# Designing a minibinder against acylphosphatase

The target is acylphosphatase from Streptococcaceae.

Target sequence: MFKIKVIVSGRVQGVGFRYFVIMIARELDILGRVWNNDDGTVGIYAQSSQREKLDQFISIIRGEKSGKRKLPMFAKVSYVDATPTHFEDFVDFNIKY

Starting minibinder: NLTEEEIAEETAETIAILIFFIKGLPKADKPQLIDPYKELQKNKKAFKKHPILAKAIKIVIPIVEKFLRKKGLEKVIKKYQ

Backbone model:
């Protein structure tokens, strides 16, 4: 399993961004969690047996014009920091409360 | 400075998210209802100038309120509406 922690900066809270992340993760069979941080960023734990799926996930989250997906209205991503990490396996992808 | 095409694509993605969210409501627990209800009410104000999304959000809000009432969360409705 490949495991990353992602921190997303920008206008990413209060604009449906966490639900966008869940939808993309489930389409790509990515497991993990997404949450709002107090500093206005969004945190993500993402795991996959396929590195290519995590690469596609990060590309979509960045809002890159790859022709695959647009960010929802009013969401704007300024920066994405993705770092290899360790956490216990998840069985689904949901918001972490 | 979005093009007309970019606006249409962002609108379509936002509607897809709303549909995805609605499909999950029967299985949603309390936090999965409360948190997005707050965001929907906030988005209602933000999307005021976007007729398609404003209409979509006005349709979704009563649906979420139905599920909130089923869980005894009418106070959440009063707090954020």
């Amino acid at each position: 399993m490949f495991k990353i922690k992602v921190i997303v900066s920008g206008r990413v809270q209060g604009v449906g961004f966490r639900y966008f992340v869940i939808m993309i993760a489930r389409e790509l069979d990515i497991l993990g969690r997404v949450w709002n941080n107090d500093d206005g960023t969004v945190g993500i734990y993402a795991q996959s047996s396929q590195r290519e799926k995590l690469d596609q996930f990060i590309s979509i989250i960045r809002g890159e014009k790859s022709g695959k997906r647009k960010l929802p209205m009013f969401a704007k991503v300024s920066y994405v920091d993705a770092t290899p990490t360790h956490f216990e396996d998840f069985v689904d992808f949901n918001i972490k409360y | 400075n979005l093009t007309e095409e970019e606006i249409a694509e962002e609108t379509a993605e936002t509607i897809a998210i709303l549909i995805f969210f609605i499909k999950g409501l029967p299985k949603a627990d309390k936090p999965q209802l409360i948190d997005p209800y707050k965001e929907l009410q906030k988005n209602k104000k933000a999307f005021k100038k976007h007729p398609i999304l404003a209409k979509a959000i006005k349709i979704v809000i009563p649906i979420v309120e139905k599920f909130l009432r089923k869980k005894g969360l009418e106070k959440v409705i009063k707090k954020y509406q």

Every structure and every effect on binding described here is a computer prediction, not a measurement.

## Helices 1 and 2 against the target's loops

Round 1 examines Pro31Glu, with the starting design as the baseline. The binder's Pro31, in helix 2, rests against target Tyr97 and hydrogen-bonds to it through its backbone. Predicted binding is greatly diminished by the substitution, and the variant cannot be placed reliably on the target. A flexible, charged glutamate is probably a poor stand-in for a rigid, nonpolar ring beside an aromatic side chain.

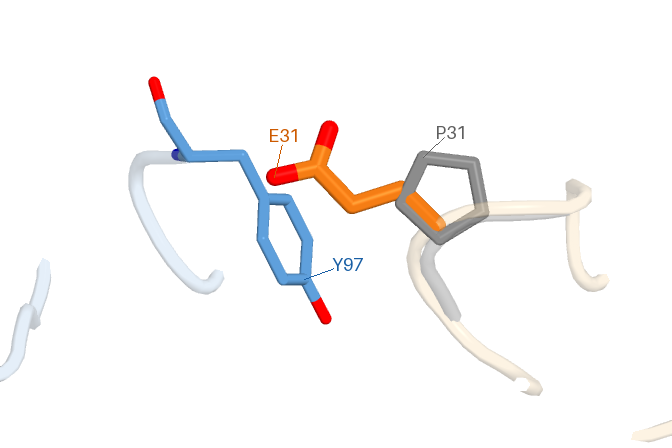
Pro31Glu laid onto the baseline pose beside target Tyr97, with the old side chain gray, the new one orange and the target blue. Here and below, any dashes link polar atoms that lie close in one sampled model; the description keeps to bonds found in a majority of the models.

Round 2 pairs Glu9Gln with Asn43Met. In helix 1, Glu9 lies against target Lys70, while in helix 2, Asn43 only grazes target Gly14 and Val15. The prediction: a much better binder. Gln9 stays against Lys70, Met43 settles onto target Val15 and Gly16, and the binder's Glu6 gains a salt bridge to Lys70. Methionine's longer, nonpolar side chain plausibly covers loop surface that asparagine leaves open, though the substitutions are not tested apart. Both enter the baseline.

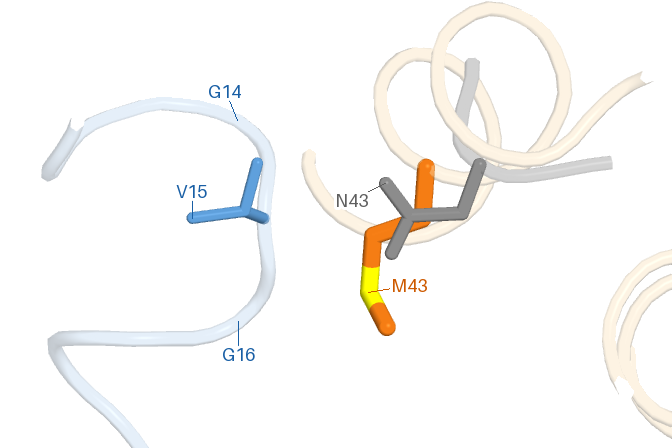
Asn43Met beside target Gly14, Val15 and Gly16.

Round 3 makes Ile17Val and Phe21Trp in helix 1. Ile17 touches target Gly16, Phe20 and Pro72, and Phe21 touches target Tyr19. In this variant, the modelled association is far weaker than in the baseline, with no dependable binding geometry. Valine may underfill one site, or tryptophan may crowd the other.

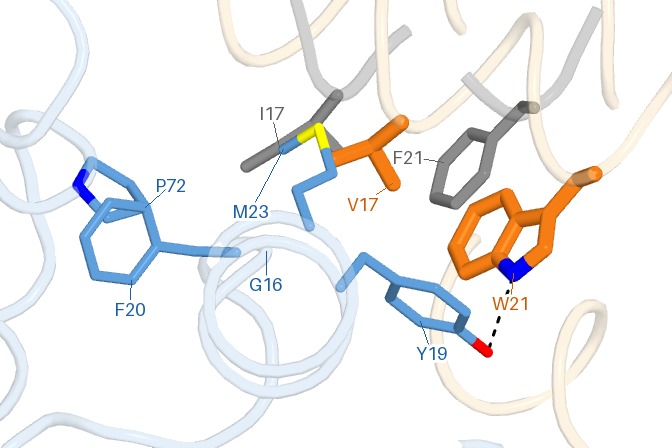
Ile17Val and Phe21Trp among target Gly16, Tyr19, Phe20, Met23 and Pro72.

Round 4 combines Gln9Arg, Phe21Val, Gln32Arg and Glu39Phe. Gln9 meets target Lys70, Phe21 meets target Tyr19, and Gln32 brushes target Tyr97. Glu39 hydrogen-bonds to the target backbone from Gly14 to Gly16 and forms a salt bridge with target Arg18. What the set does to predicted binding is weaken it severely, leaving the pose uncertain. Glu39Phe is a natural suspect, since phenylalanine can make none of those polar contacts, but the others may contribute.

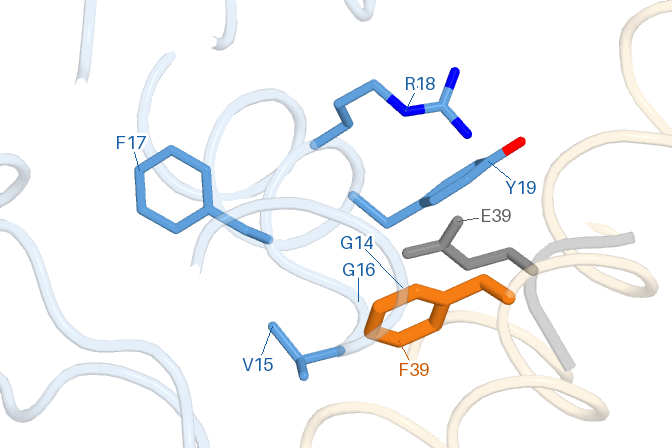
Glu39Phe overlaid on the baseline pose, with target residues Gly14 through Tyr19.

Round 5 examines Glu10Lys in helix 1. Glu10 leans on target Met73, and their backbones share a hydrogen bond. Computed binding is enhanced, and Lys10 joins the baseline. Lysine keeps both interactions, while the binder's Glu6 loses its salt bridge, so the contacts do not explain the gain. A longer-range effect of the charge reversal is one possibility.

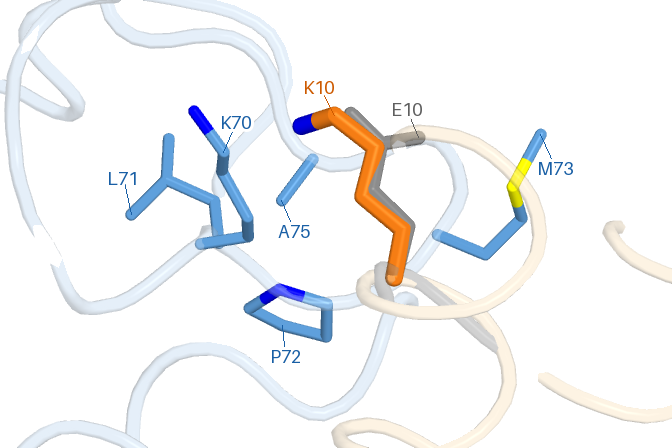
Glu10Lys near target Lys70, Leu71, Pro72, Met73 and Ala75.

## The target helix around Tyr19 and its flanks

Round 6 brings together Thr14Ser, Phe20Pro, Pro36Ala and Leu53Pro. Thr14 hydrogen-bonds to the backbone of target Met73, a residue that Leu53 also touches. The binder's Phe20 covers target Tyr19, Ile22 and Met23, and its Pro36 sits on Tyr19. The computed result: a far worse binder.

Ser14 now hardly reaches Met73, Pro20 misses Ile22, and the binder's Gln9 and Lys10 lose their contacts. Ala36 and Pro53 still meet their partners. Proline has no backbone amide hydrogen, so placing it within helices 1 and 3 probably distorts them, although no single cause is isolated.

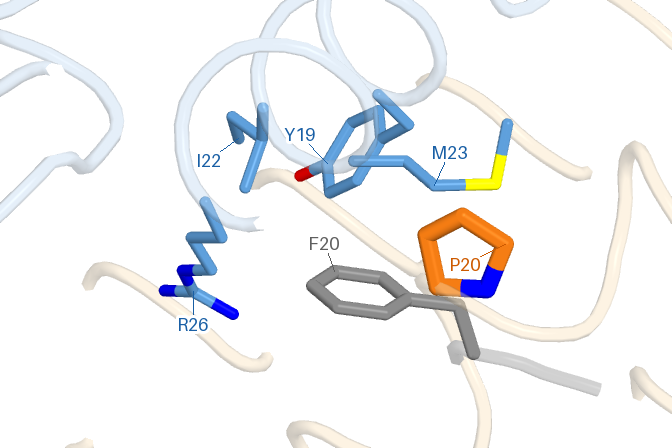
The binder's Phe20Pro facing target Tyr19, Ile22, Met23 and Arg26.

Round 7 tests Ala16Arg in helix 1, where alanine makes only glancing contact with target Met23. In this variant, binding is predicted to be about as strong as in the baseline. Arg16 lands near the like charge of target Arg69, a repulsion that a flexible side chain at the rim can perhaps absorb. Alanine stays.

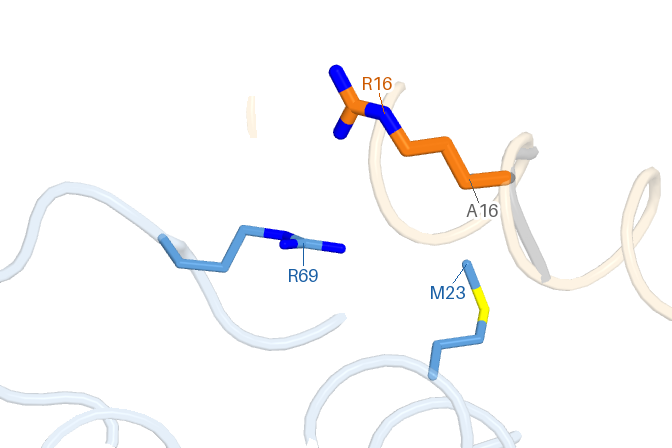
Ala16Arg with target Met23 and Arg69.

Round 8 makes Thr11Ala, Glu13Tyr, Phe21Leu and Glu39His. Thr11 skims target Met73, and Glu13 lies on target Phe20 and Pro72 while forming a salt bridge with target Arg69. Phe21 meets target Tyr19, and Glu39 holds the target's Gly14 loop and Arg18. The effect on modelled binding is to weaken it sharply, and no trustworthy pose emerges. Losing the Glu39 carboxylate is again a plausible cause, mixed here with the other changes.

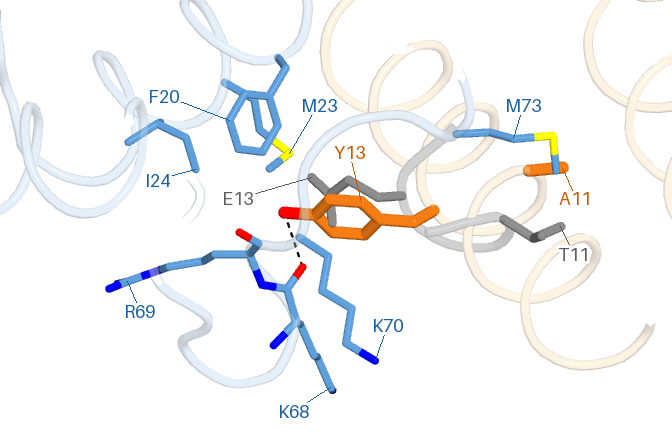
Glu13Tyr and Thr11Ala with target residues including Phe20, Arg69, Lys70 and Met73.

Round 9 examines Pro31Leu, at the proline that rests on target Tyr97. Expected binding is greatly diminished, and the binder's placement becomes uncertain. Since both a charged and a nonpolar replacement fare badly, proline's compact shape or its restraint on the backbone probably matters more than hydrophobicity alone.

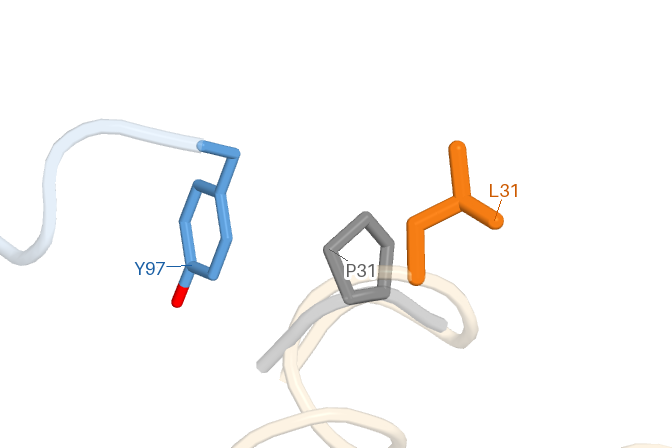
Pro31Leu superimposed on the baseline pose next to target Tyr97.

Round 10 pairs Glu13Gln with Phe21Tyr. Glu13 contacts target Phe20, Arg69 and Pro72, and Phe21 contacts target Tyr19. The prediction: a much worse binder. Gln13 trades its packing and salt bridge for a hydrogen bond to the backbone of target Lys68, while Tyr21 touches target Tyr19 and Ile22. The binder's Lys10 and Thr14 lose their hydrogen bonds to target Met73, suggesting that helix 1 shifts. Either substitution could be responsible.

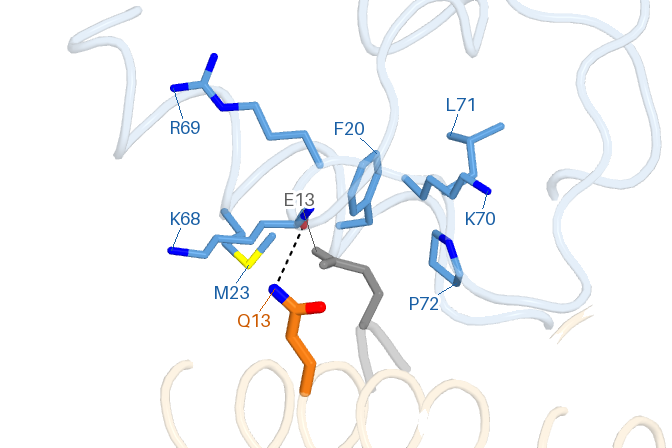
Glu13Gln with target Phe20, Met23 and Lys68 through Pro72.

Round 11 makes Phe21Leu and Pro36Leu, at positions that approach target Tyr19 from different helices. In this variant, the computed interaction is about as strong as in the baseline, and neither substitution is kept. Both leucines still touch Tyr19, and the backbone of Leu36 adds a hydrogen bond to it. Neither position seems to need a ring, which also makes Phe21Leu an unlikely sole cause of the loss in round 8.

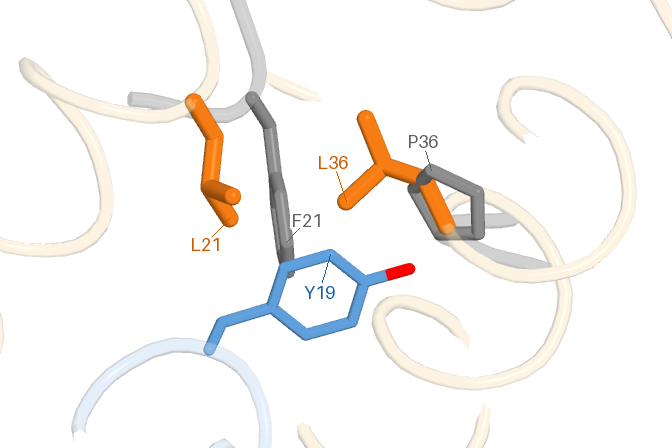
Pro36Leu and Phe21Leu around target Tyr19.

## Arg18 and the neighbouring surface

Round 12 combines Gln32Leu and Asp35Asn in helix 2. Both original residues touch target Tyr97, and Asp35 also makes a salt bridge with target Arg18 and a hydrogen bond with target Tyr19. What the pair does to predicted binding is weaken it drastically, with no reliable complex to inspect. Asparagine is shaped like aspartate but uncharged, so the missing ion pair is a likely factor, though Leu32 may share the blame.

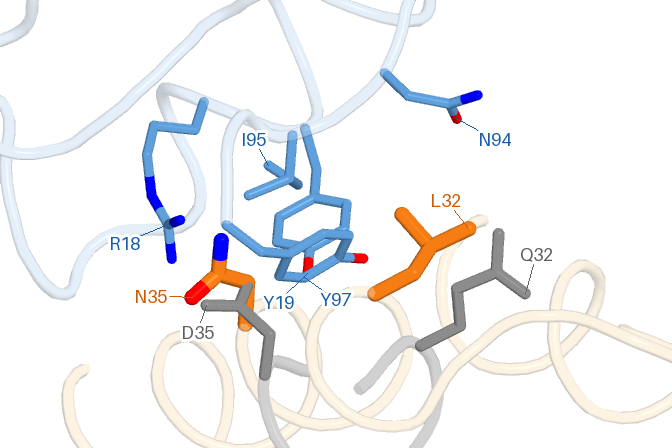
Asp35Asn and Gln32Leu laid onto the baseline pose near target Arg18, Tyr19, Ile95 and Tyr97.

Round 13 examines Glu39Asp. Glu39 reaches the backbone of target Gly14, Val15 and Gly16, touches target Tyr19 and pairs with target Arg18. Modelled binding is diminished by the change. Asp39 keeps the salt bridge but loses the hydrogen bonds and packing, and the binder's Pro36 and Phe47 also lose contacts. Aspartate carries the same charge on a chain one carbon shorter, so this position appears to need reach as well as charge.

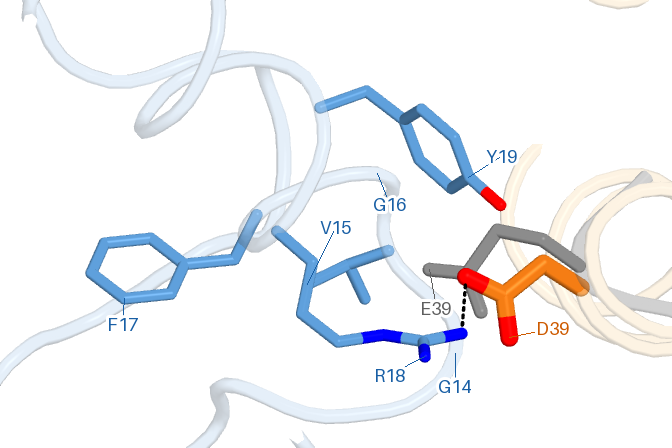
Glu39Asp beside target residues Gly14 through Tyr19.

Round 14 makes Leu2Tyr, Ile17Ser, Phe20Ile and Met43His. Leu2, in a loop, scarcely meets target Met73, while Ile17 sits among target Gly16, Phe20 and Pro72. The binder's Phe20 covers target Tyr19, Ile22 and Met23, and Met43 lies along the target's Gly14 loop. The expected result: a far worse binder, without a well-defined pose. Putting a small, polar serine into a nonpolar patch is one likely cost among several.

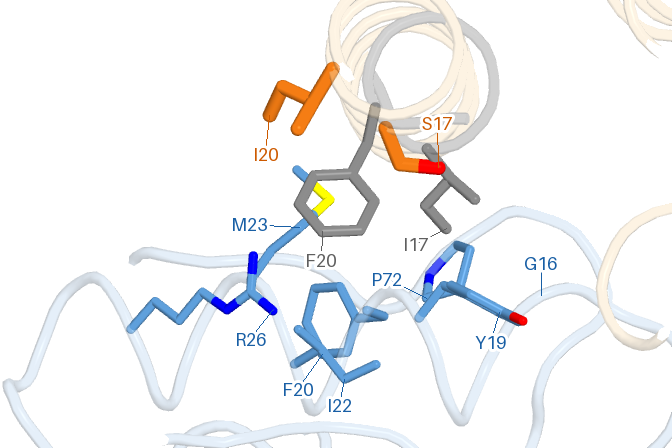
The binder's Ile17Ser and Phe20Ile overlaid on the baseline pose, with target Tyr19, Phe20, Ile22, Met23 and Pro72.

## The Met73 and Gly14 loops

Round 15 pairs Lys10Trp with Asp35Val. Lys10 lies against target Met73, backbone bonded to backbone, and Asp35 engages target Arg18, Tyr19 and Tyr97. In this variant, predicted binding is far weaker than in the baseline, and the docking is unresolved. As in round 12, the acid facing Arg18 is gone, but the bulky tryptophan could also disturb the fit at Met73.

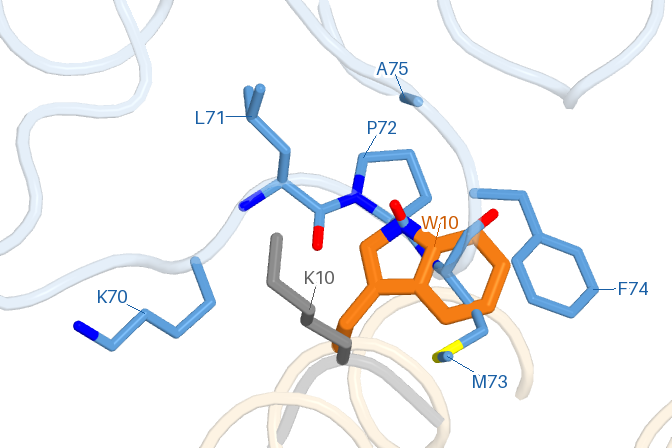
Lys10Trp superimposed on the baseline pose beside target Lys70 through Ala75.

Round 16 makes Glu13Lys and Met43Gln. Glu13 pairs with target Arg69, while Met43 covers target Val15 and Gly16 and shares a backbone hydrogen bond with target Gly14. Their effect on computed binding is to weaken it greatly, leaving no credible pose. Lysine may be repelled by Arg69, and glutamine may be too polar to replace methionine. This round cannot separate the two.

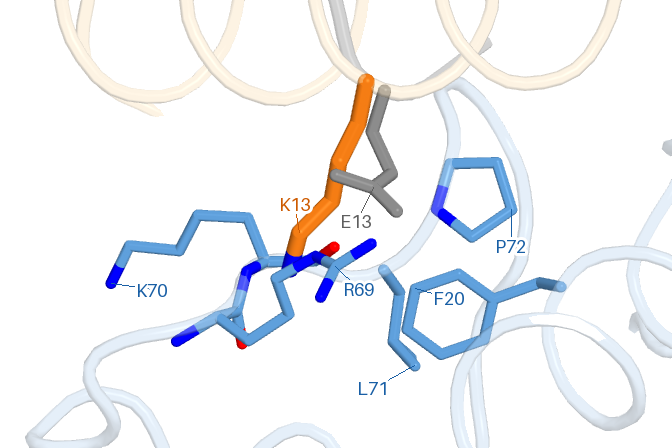
Glu13Lys laid onto the baseline pose near target Phe20 and Arg69 through Pro72.

Round 17 examines Met43Asn with Val76Ile. Met43 rests on target Val15 and Gly16, whereas Val76, in helix 4, has no lasting contact with the target. Predicted binding is strongly diminished. Asn43 hydrogen-bonds to the backbone of target Gly14 but gives up the packing, and Ile76 remains out of steady contact. Together with round 2, this points to the value of nonpolar cover at position 43, although an indirect effect of Ile76 is not excluded.

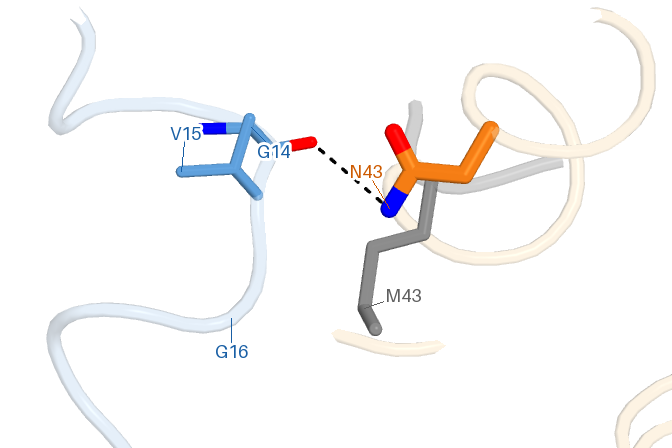
Met43Asn beside target Gly14, Val15 and Gly16.

Round 18 combines Glu13Val and Lys42Tyr. Glu13 contacts target Phe20, Arg69 and Pro72, and Lys42, in helix 2, touches target Gly14. The prediction: essentially no change in binding, so the baseline stands. Val13 keeps Phe20 and Pro72 without the salt bridge, and Tyr42 still meets Gly14. The ion pair with Arg69 thus seems dispensable when packing survives, unless Tyr42 is compensating for it.

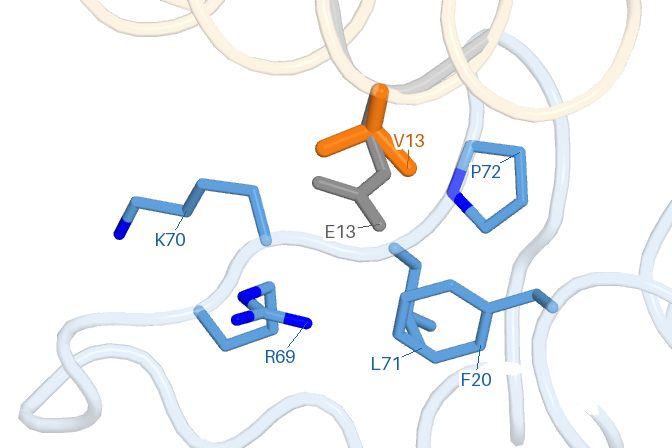
Glu13Val with target Phe20 and Arg69 through Pro72.

Round 19 makes Gln9Glu, Phe21Ile, Pro36Ile and Phe47Tyr. Gln9 touches target Lys70, Phe21 and Pro36 flank target Tyr19, and Phe47, in helix 2, nestles against target Val15, Met73 and Phe74. In this variant, modelled binding is stronger than in the baseline, and all four substitutions are kept.

Tyr47 preserves the ring's packing and adds hydrogen bonds to the backbones of Val15 and Phe74. Both isoleucines touch Tyr19, with Ile36 adding a hydrogen bond from its backbone, and Glu9 stays on Lys70. The binder's Lys10 loses its backbone bond to Met73. A tyrosine hydroxyl linking the target's loops is an attractive explanation for the gain, but no variant tests it alone.

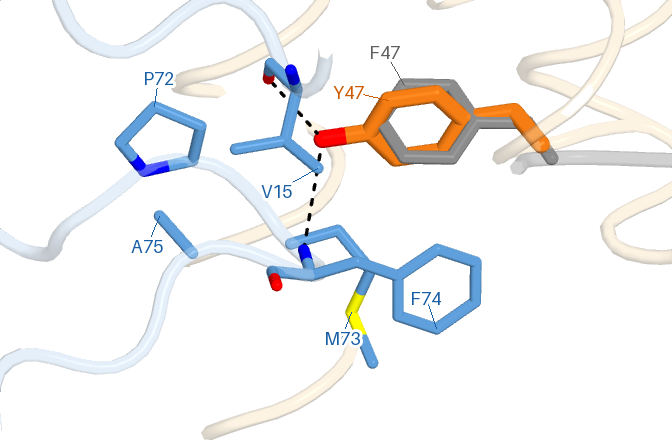
Phe47Tyr among target Val15, Pro72, Met73, Phe74 and Ala75.

## The interface as a whole

The round 19 variant is the best design overall and is predicted to bind far better than the start. It carries Glu10Lys, Phe21Ile, Pro36Ile, Asn43Met and Phe47Tyr, with position 9 back at its original glutamate.

Final minibinder: NLTEEEIAEKTAETIAILIFIIKGLPKADKPQLIDIYKELQKMKKAYKKHPILAKAIKIVIPIVEKFLRKKGLEKVIKKYQ

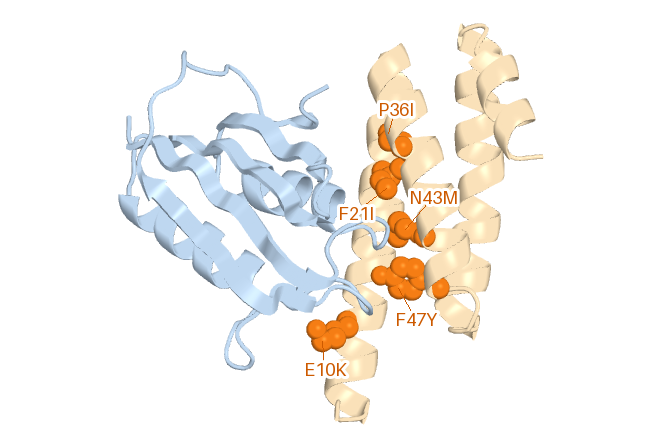
The final complex, with the target pale blue, the binder pale orange and the side chains that differ from the start as orange spheres.

On the binder's helix 2, the predictions favor acids facing target Arg18: aspartate at 35, and at 39 a glutamate long enough to reach the backbone of the target's Gly14 loop. They favor proline at 31 against target Tyr97, methionine at 43 over target Val15 and Gly16, and tyrosine at 47 between target Val15 and Phe74. Aliphatic side chains at 21 and 36 serve well around target Tyr19.

On helix 1, the favored designs keep isoleucine at 17 and phenylalanine at 20 against the target helix, with lysine at 10 and threonine at 14 beside target Met73. Position 13 accepts glutamate or valine, both of which lie against target Phe20. Among these preferences, only those at 10, 31 and 39 rest on single substitutions, and the others are inferred from combinations.

The predictions argue against replacing Pro31 or shortening Glu39. More tentatively, they also disfavor removing the charge at 35 or 39, putting polar side chains at 17 or 43, enlarging the ring at 21, and introducing proline within helices 1 and 3.